Side-chain replacements in a minibinder against a bacterial DUF3310 protein

The target is a bacterial DUF3310 domain-containing protein: MYESEDKMVSHPEHYMSKTGMEVIDVIEAFTDELKGVEATDTGNIIKYACRWKKKNGIQDLEKILWYTQHLIDHLKNIEEENK

The starting design is a 94-residue minibinder: MSLKEEYKKQLDALIEDRRKNAEKLMKEKKASKRVKRFVNRELDNFADYSLERMSKAKSEKKAKEALDYAKKLYEMNPDFGLDSGLYSGLDDDQ

Computed backbone of the complex, before any changes:
């Protein structure tokens, strides 16, 4: 691994060091072929799932629910428009 | 000016405010090129979604709903995770 202390922002590194993967890697991997709301809502679901225990707890879980419902509503509107 | 036109004007301002705030944060956090590209993609997705929803609004009530959803999206993710540390170790550029 190539790394310099000056090029990195200080942060807890346990998730990055243990897996070699960061949250942005997961988001990019699973939203690369998505567009618009599908990409954004999926990315936010992933973000809050990865951080809730470390940051806002239940509030982050409630955000996951909100983004999931928002995505569902968006997809239902598309299905109605395509019929 | 109708209420729908007023809500659209507020939406345009909200979109611009979110872009300016994100640019400020990316500068303050010294975001990598990869993180900047990701955040800019998310800003574009936000603008495209919000404007499309507003353009499909057929009533003042629907236009207000479109604006309120954009406000909610912004409030729920104001910093794109830049303050949370989720992106800080992602600079793999030379």
């Amino acid at each position: 691994m190539y790394e310099s202390e000056d090029k990195m922002v200080s942060h807890p590194e346990h998730y990055m060091s243990k897996t070699g993967m960061e949250v942005i890697d997961v988001i990019e991997a699973f939203t690369d072929e998505l567009k618009g709301v599908e990409a954004t809502d999926t990315g936010n679901i992933i973000k809050y799932a990865c951080r809730w225990k470390k940051k806002n707890g239940i509030q982050d879980l409630e955000k996951i629910l909100w983004y999931t419902q928002h995505l569902i509503d968006h997809l239902k509107n598309i299905e109605e428009e395509n019929k | 000016m109708s209420l729908k036109e007023e809500y659209k004007k507020q939406l345009d301002a909200l979109i611009e405010d979110r872009r300016k705030n994100a640019e400020k944060l990316m500068k303050e956090k010294k975001a990598s090129k990869r993180v900047k590209r990701f955040v800019n993609r998310e800003l574009d997705n936000f603008a495209d979604y919000s404007l499309e929803r507003m353009s499909k609004a057929k009533s003042e009530k629907k236009a207000k709903e479109a604006l309120d959803y954009a406000k909610k999206l912004y409030e729920m993710n104001p910093d794109f995770g830049l303050d949370s540390g989720l992106y800080s170790g992602l600079d793999d550029d030379q």

The site is mostly helical. The binder's second helix runs past target Ile24, Ile27, Thr40 and His70, its third helix lies against Trp66 and His70, and the following loop reaches Val23, Asn44 and Lys47. All structures and binding effects here come from computation, not experiment. Each step makes one replacement in the parent, the best design so far.

The first step is Asn77Asp, at a binder loop residue that hydrogen-bonds to target Asn44. Predicted affinity rises, and this design becomes the parent. The binder shifts, and Asp77 forms a salt bridge with target Lys47. Pairing opposite charges probably offers more here than the neutral hydrogen bond did.

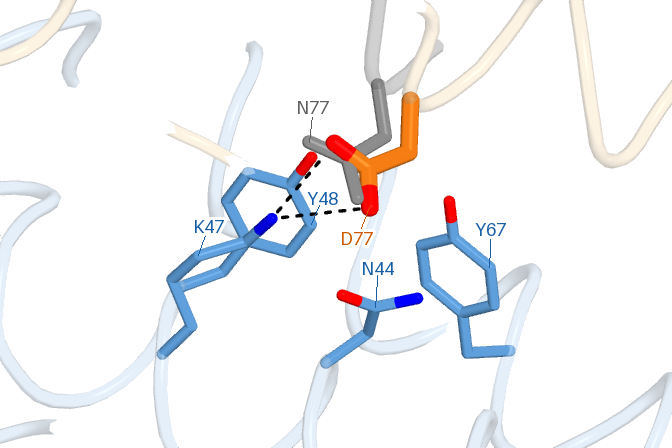
Asn77Asp, with the old side chain gray, the new one orange, and target Asn44, Lys47, Tyr48 and Tyr67 blue. The close-ups each come from a single predicted structure, whose polar contacts are dashed; the text goes by what most predictions agree on, which may be fewer bonds.

In the second helix, Arg41Leu replaces an arginine that now only grazes target Ile27 and Thr31. The variant comes out behind in the prediction and is dropped. It cannot be placed reliably on the target, so its contacts offer no explanation.

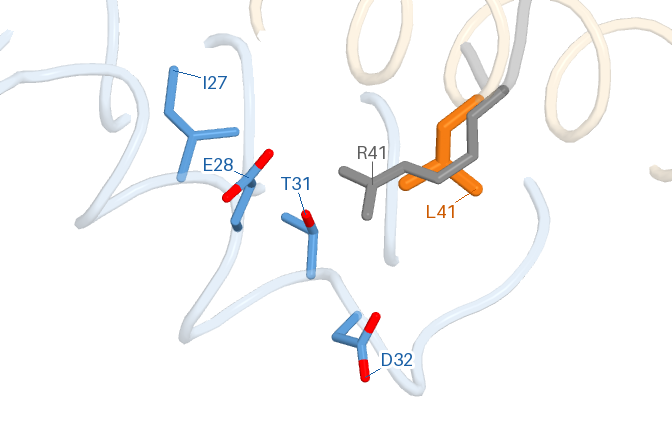
Arg41Leu with target Ile27, Glu28, Thr31 and Asp32.

Phe80Met changes a loop residue that brushes target Lys47. Predicted affinity is about the same, and the parent stays, as it does after any tie. Methionine makes equally little contact, and binder Tyr49 loses its hydrogen bond to target His70 at no evident cost.

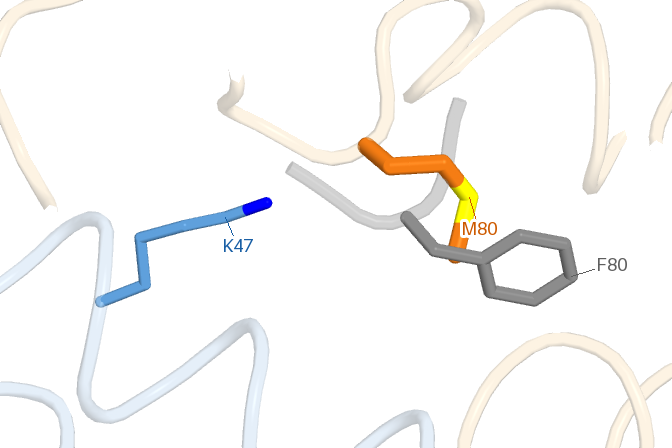
Phe80Met beside target Lys47.

Met76Tyr alters a third-helix residue that rests against target Lys63 and Trp66 and has a backbone hydrogen bond to Lys63. The result is a poorer predicted binder, so Met76 stays. No dependable bound arrangement emerges. A rigid ring may not fit where flexible methionine does.

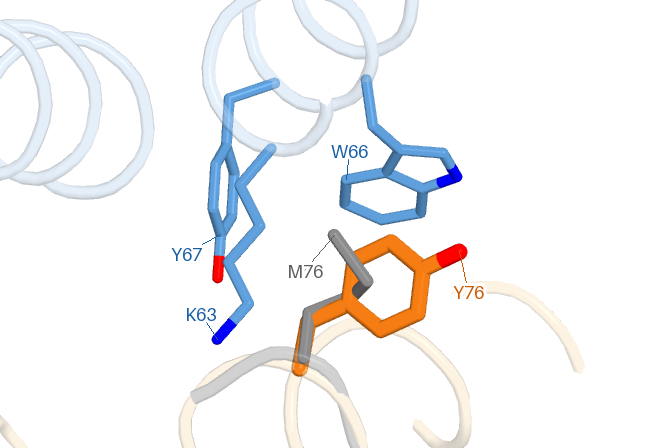
Met76Tyr with target Lys63, Trp66 and Tyr67.

Arg41Lys returns to the arginine lying loosely by target Ile27 and Thr31. The prediction is essentially level. Lysine finds no lasting contact, the binder shifts, and target His70 takes its hydrogen bond from binder Tyr69 instead of Tyr49. Another long, positive side chain seems acceptable here.

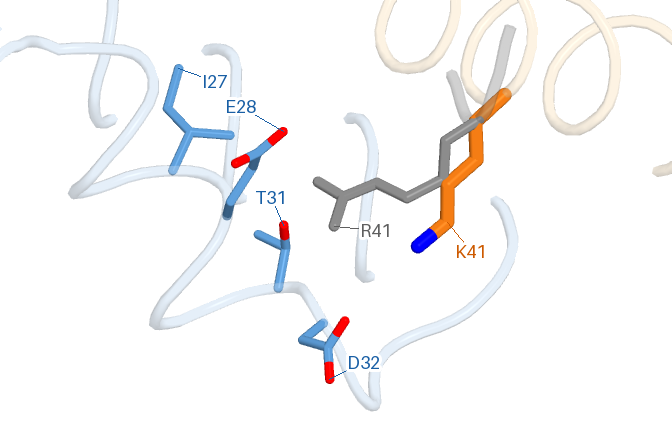
Arg41Lys with target Ile27, Glu28, Thr31 and Asp32.

Tyr69Asp replaces a third-helix ring that leans on target His70. Predicted affinity rises sharply, and Asp69 is carried forward. The aspartate both presses against His70 and hydrogen-bonds to it, while binder Tyr49 gives up its own bond to that residue. A short carboxylate plausibly suits the histidine, which can donate a hydrogen bond and sometimes carries positive charge.

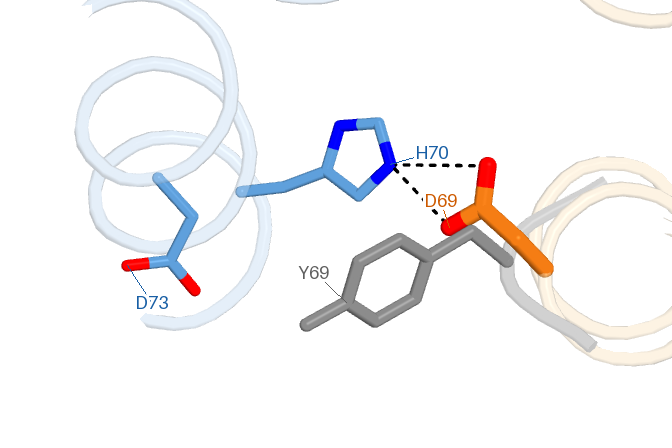
Tyr69Asp with target His70 and Asp73.

Asp69Asn swaps that partner of target His70 for an amide of similar size. It is inferior by the score. Asparagine keeps the hydrogen bond but loses the packing, which suggests that the bond alone is insufficient and that charge or close fit also matters.

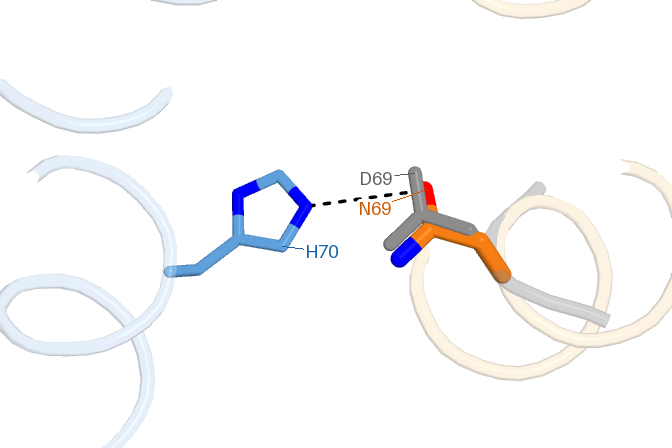
Asp69Asn beside target His70.

Asp69Gln puts a longer amide in place of the same aspartate at target His70. Predicted affinity falls steeply, and Asp69 remains. Glutamine touches the histidine without hydrogen-bonding to it, and a new bond from binder Arg41 to target Thr31 does not compensate. Of the four residues seen here, the two lacking the His70 bond fare worst, so short reach and negative charge both appear useful.

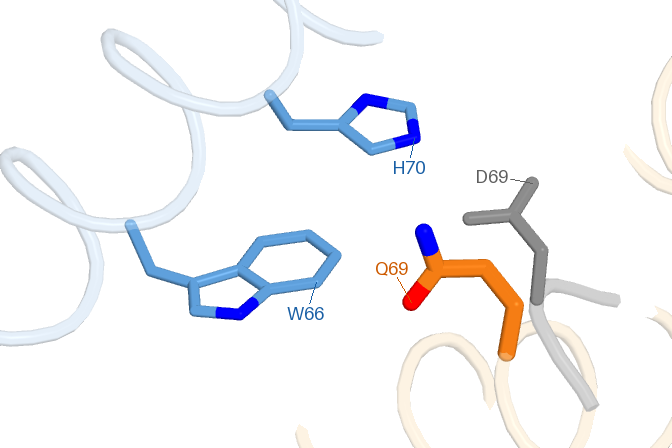
Asp69Gln with target Trp66 and His70.

Tyr87Asn changes a loop residue in faint contact with target Glu22. Predicted binding hardly moves. Asparagine has no stable partner, and packing lapses between binder Phe38 and target Glu28 and between binder Leu86 and target Lys47. The tyrosine ring appears dispensable.

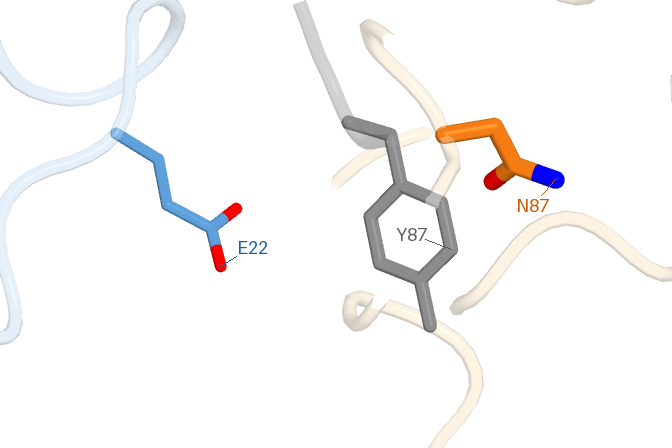
Tyr87Asn beside target Glu22.

Ser84Glu replaces a loop serine that hydrogen-bonds to target Arg51 and sits against Lys55. The variant ties with the parent in the prediction. Glutamate makes a salt bridge with Arg51 and a backbone hydrogen bond to Lys55, while binder Arg41 gains a bond to target Thr31. The new charge pair may only repay the cost of displacing water.

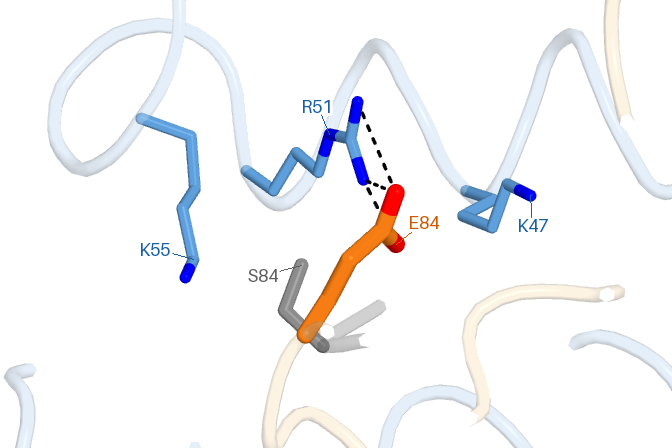
Ser84Glu with target Lys47, Arg51 and Lys55.

Arg41Pro removes an arginine that, in this parent, hydrogen-bonds to the backbone of target Thr31. The replacement is expected to reduce affinity and is not kept. Proline holds no steady contact, and binder Phe38 loses its packing with target Glu28. Proline may disturb the helix, and the leucine and lysine results also suggest a preference for a long, charged side chain.

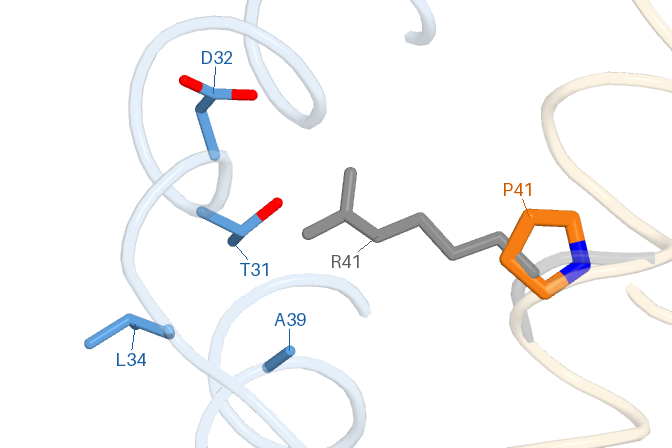
Arg41Pro with target Thr31, Asp32, Leu34 and Ala39.

Gly85Asp adds a side chain at a loop position with no regular target partner. Predicted affinity is little changed. The aspartate merely skims target Tyr15, probably too lightly to matter, and binder Arg41 gains a hydrogen bond to target Thr31.

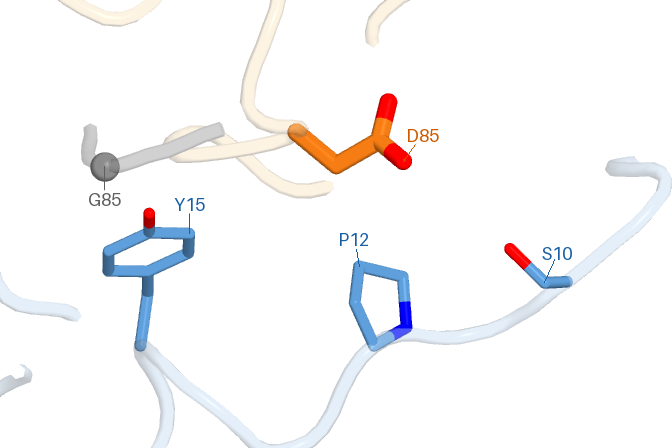
Gly85Asp with target Ser10, Pro12 and Tyr15, the parent overlaid on the new pose.

Ser84Trp puts a large ring in place of the serine contacting target Arg51 and Lys55. The two designs are comparable by the score. Tryptophan settles against target Val23 and Lys47, while binder Leu86 loses contact with Lys47, so the ring seems to trade old interactions for new ones.

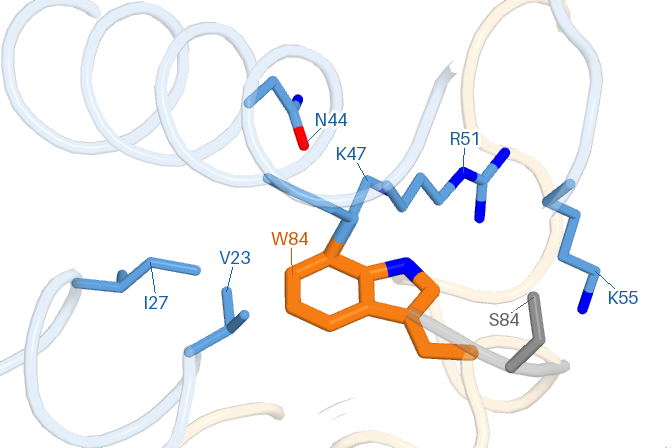
Ser84Trp with target Val23, Lys47, Arg51 and Lys55 among its neighbours.

Leu73Glu changes a third-helix leucine nestled against target Trp66 and His70. The variant comes out behind in the prediction, and Leu73 is retained. The glutamate lies near target Asp41, so the likely penalty combines lost hydrophobic packing with repulsion between negative charges.

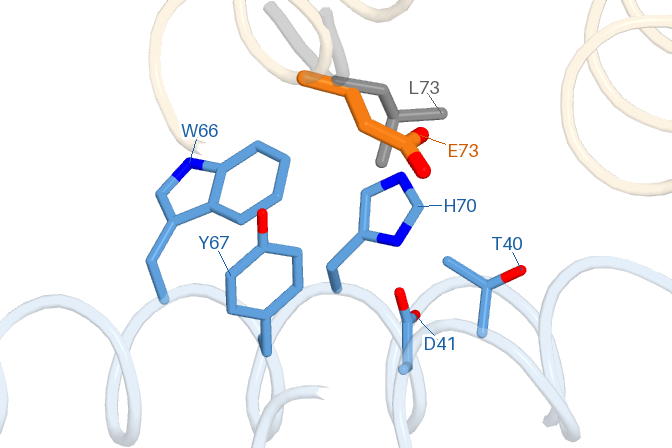
Leu73Glu with target Thr40, Asp41, Trp66, Tyr67 and His70.

Gly89Asp alters a loop glycine that has no consistent contact with the target. Predicted affinity holds steady. The aspartate is likewise unengaged, and the changes elsewhere, including new packing of binder Arg34 against target Ile24, bring no net benefit.

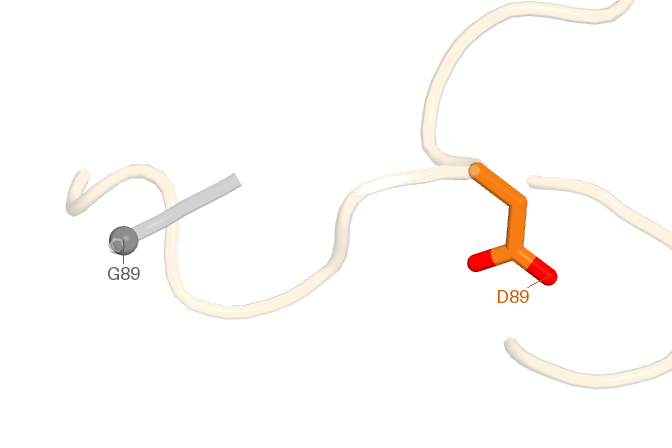
Gly89Asp, the parent overlaid on the new pose, with no target residue near enough to draw.

Next door, Leu90Asp replaces a leucine that also lacks a stable partner in this parent. The prediction is again about even. Binder Arg34 picks up target Ile24, but Asp90 stays free, suggesting that this part of the loop contributes little.

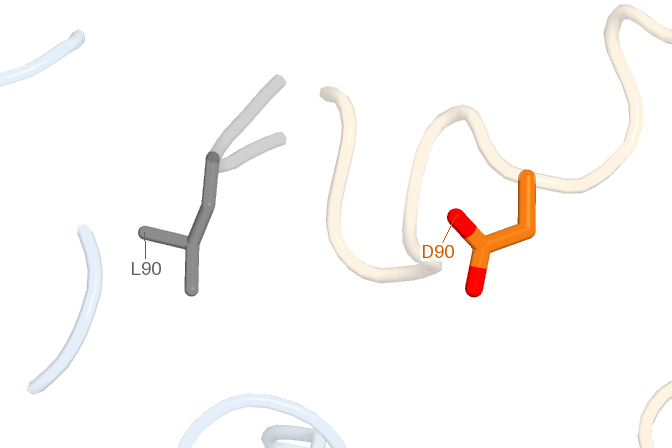
Leu90Asp, the parent overlaid on the new pose, with no target residue in drawing range.

Glu42Gln neutralizes a second-helix residue that touches and hydrogen-bonds to target Thr40. The variant is a better predicted binder and becomes the parent. Glutamine keeps the packing without the hydrogen bond. Binder Arg41 now lies against target Asp32 and bonds to its backbone, and binder Tyr49 reaches target Gly36. Removing a negative charge may ease the helix's approach to this acidic stretch of the target.

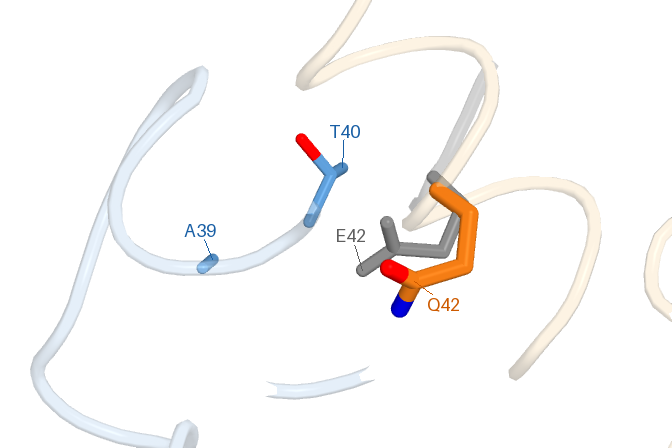
Glu42Gln with target Ala39 and Thr40.

Phe80Leu revisits the ring at the fringe of target Lys47. Predicted affinity is much as before. Leucine is just as peripheral, while binder Asp77 gains a hydrogen bond to target Tyr48 and binder Arg41 loses its packing with target Asp32. As with methionine, the exact hydrophobic shape seems unimportant.

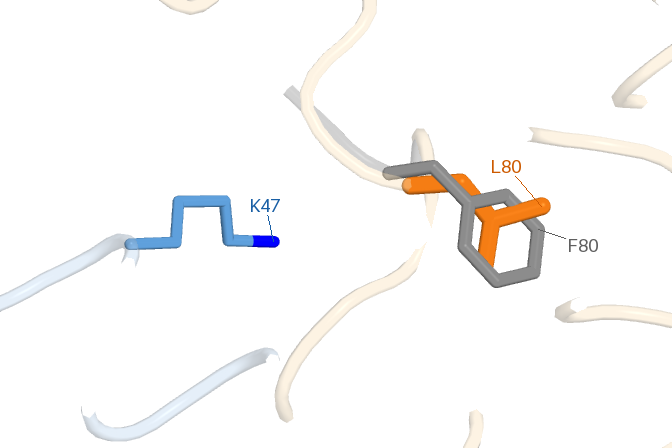
Phe80Leu beside target Lys47.

Leu86Phe enlarges a loop residue tucked against target Val23, Lys47 and Arg51. Neither design leads in the prediction, so Leu86 stays. Phenylalanine covers the same residues, and this patch apparently accepts either hydrophobic side chain.

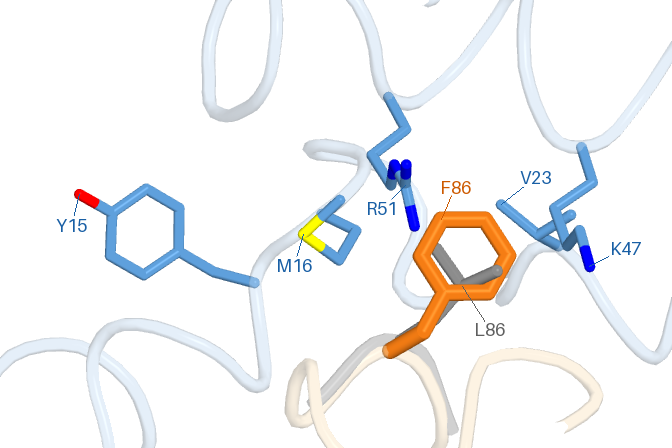
Leu86Phe with target Tyr15, Met16, Val23, Lys47 and Arg51.

The best design carries Glu42Gln, Tyr69Asp and Asn77Asp. It comes out far ahead of the start in the prediction, with a confidently modelled interface.

Its sequence is: MSLKEEYKKQLDALIEDRRKNAEKLMKEKKASKRVKRFVNRQLDNFADYSLERMSKAKSEKKAKEALDDAKKLYEMDPDFGLDSGLYSGLDDDQ

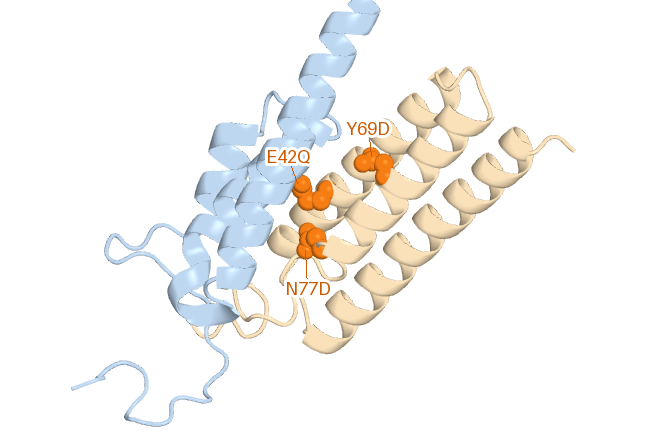
The final complex, with the target pale blue, the binder pale orange and the side chains that differ from the start as orange spheres.

Against this target, the predictions favor aspartate at binder position 69 most strongly, where it meets target His70. They also favor aspartate at 77 facing target Lys47, and neutral glutamine over glutamate at 42 beside target Thr40. Binder Leu73 and Met76 supply hydrophobic cover for target Trp66, and position 41 does best with a long, positive side chain. The modelled interface also rests on binder residues not varied here: Arg34 pairs with target Asp25 and Glu28, Phe38 covers target Ile24 and Ile27, Tyr49 lies on target Val37 and His70, and Lys56 pairs with target Glu81.

The predictions disfavor an amide or tyrosine at binder position 69, glutamate at 73, tyrosine at 76, and leucine or proline at 41. Loop positions 80, 84 to 87, 89 and 90 tolerate the replacements tried, but even new contacts there bring no clear gain in predicted affinity.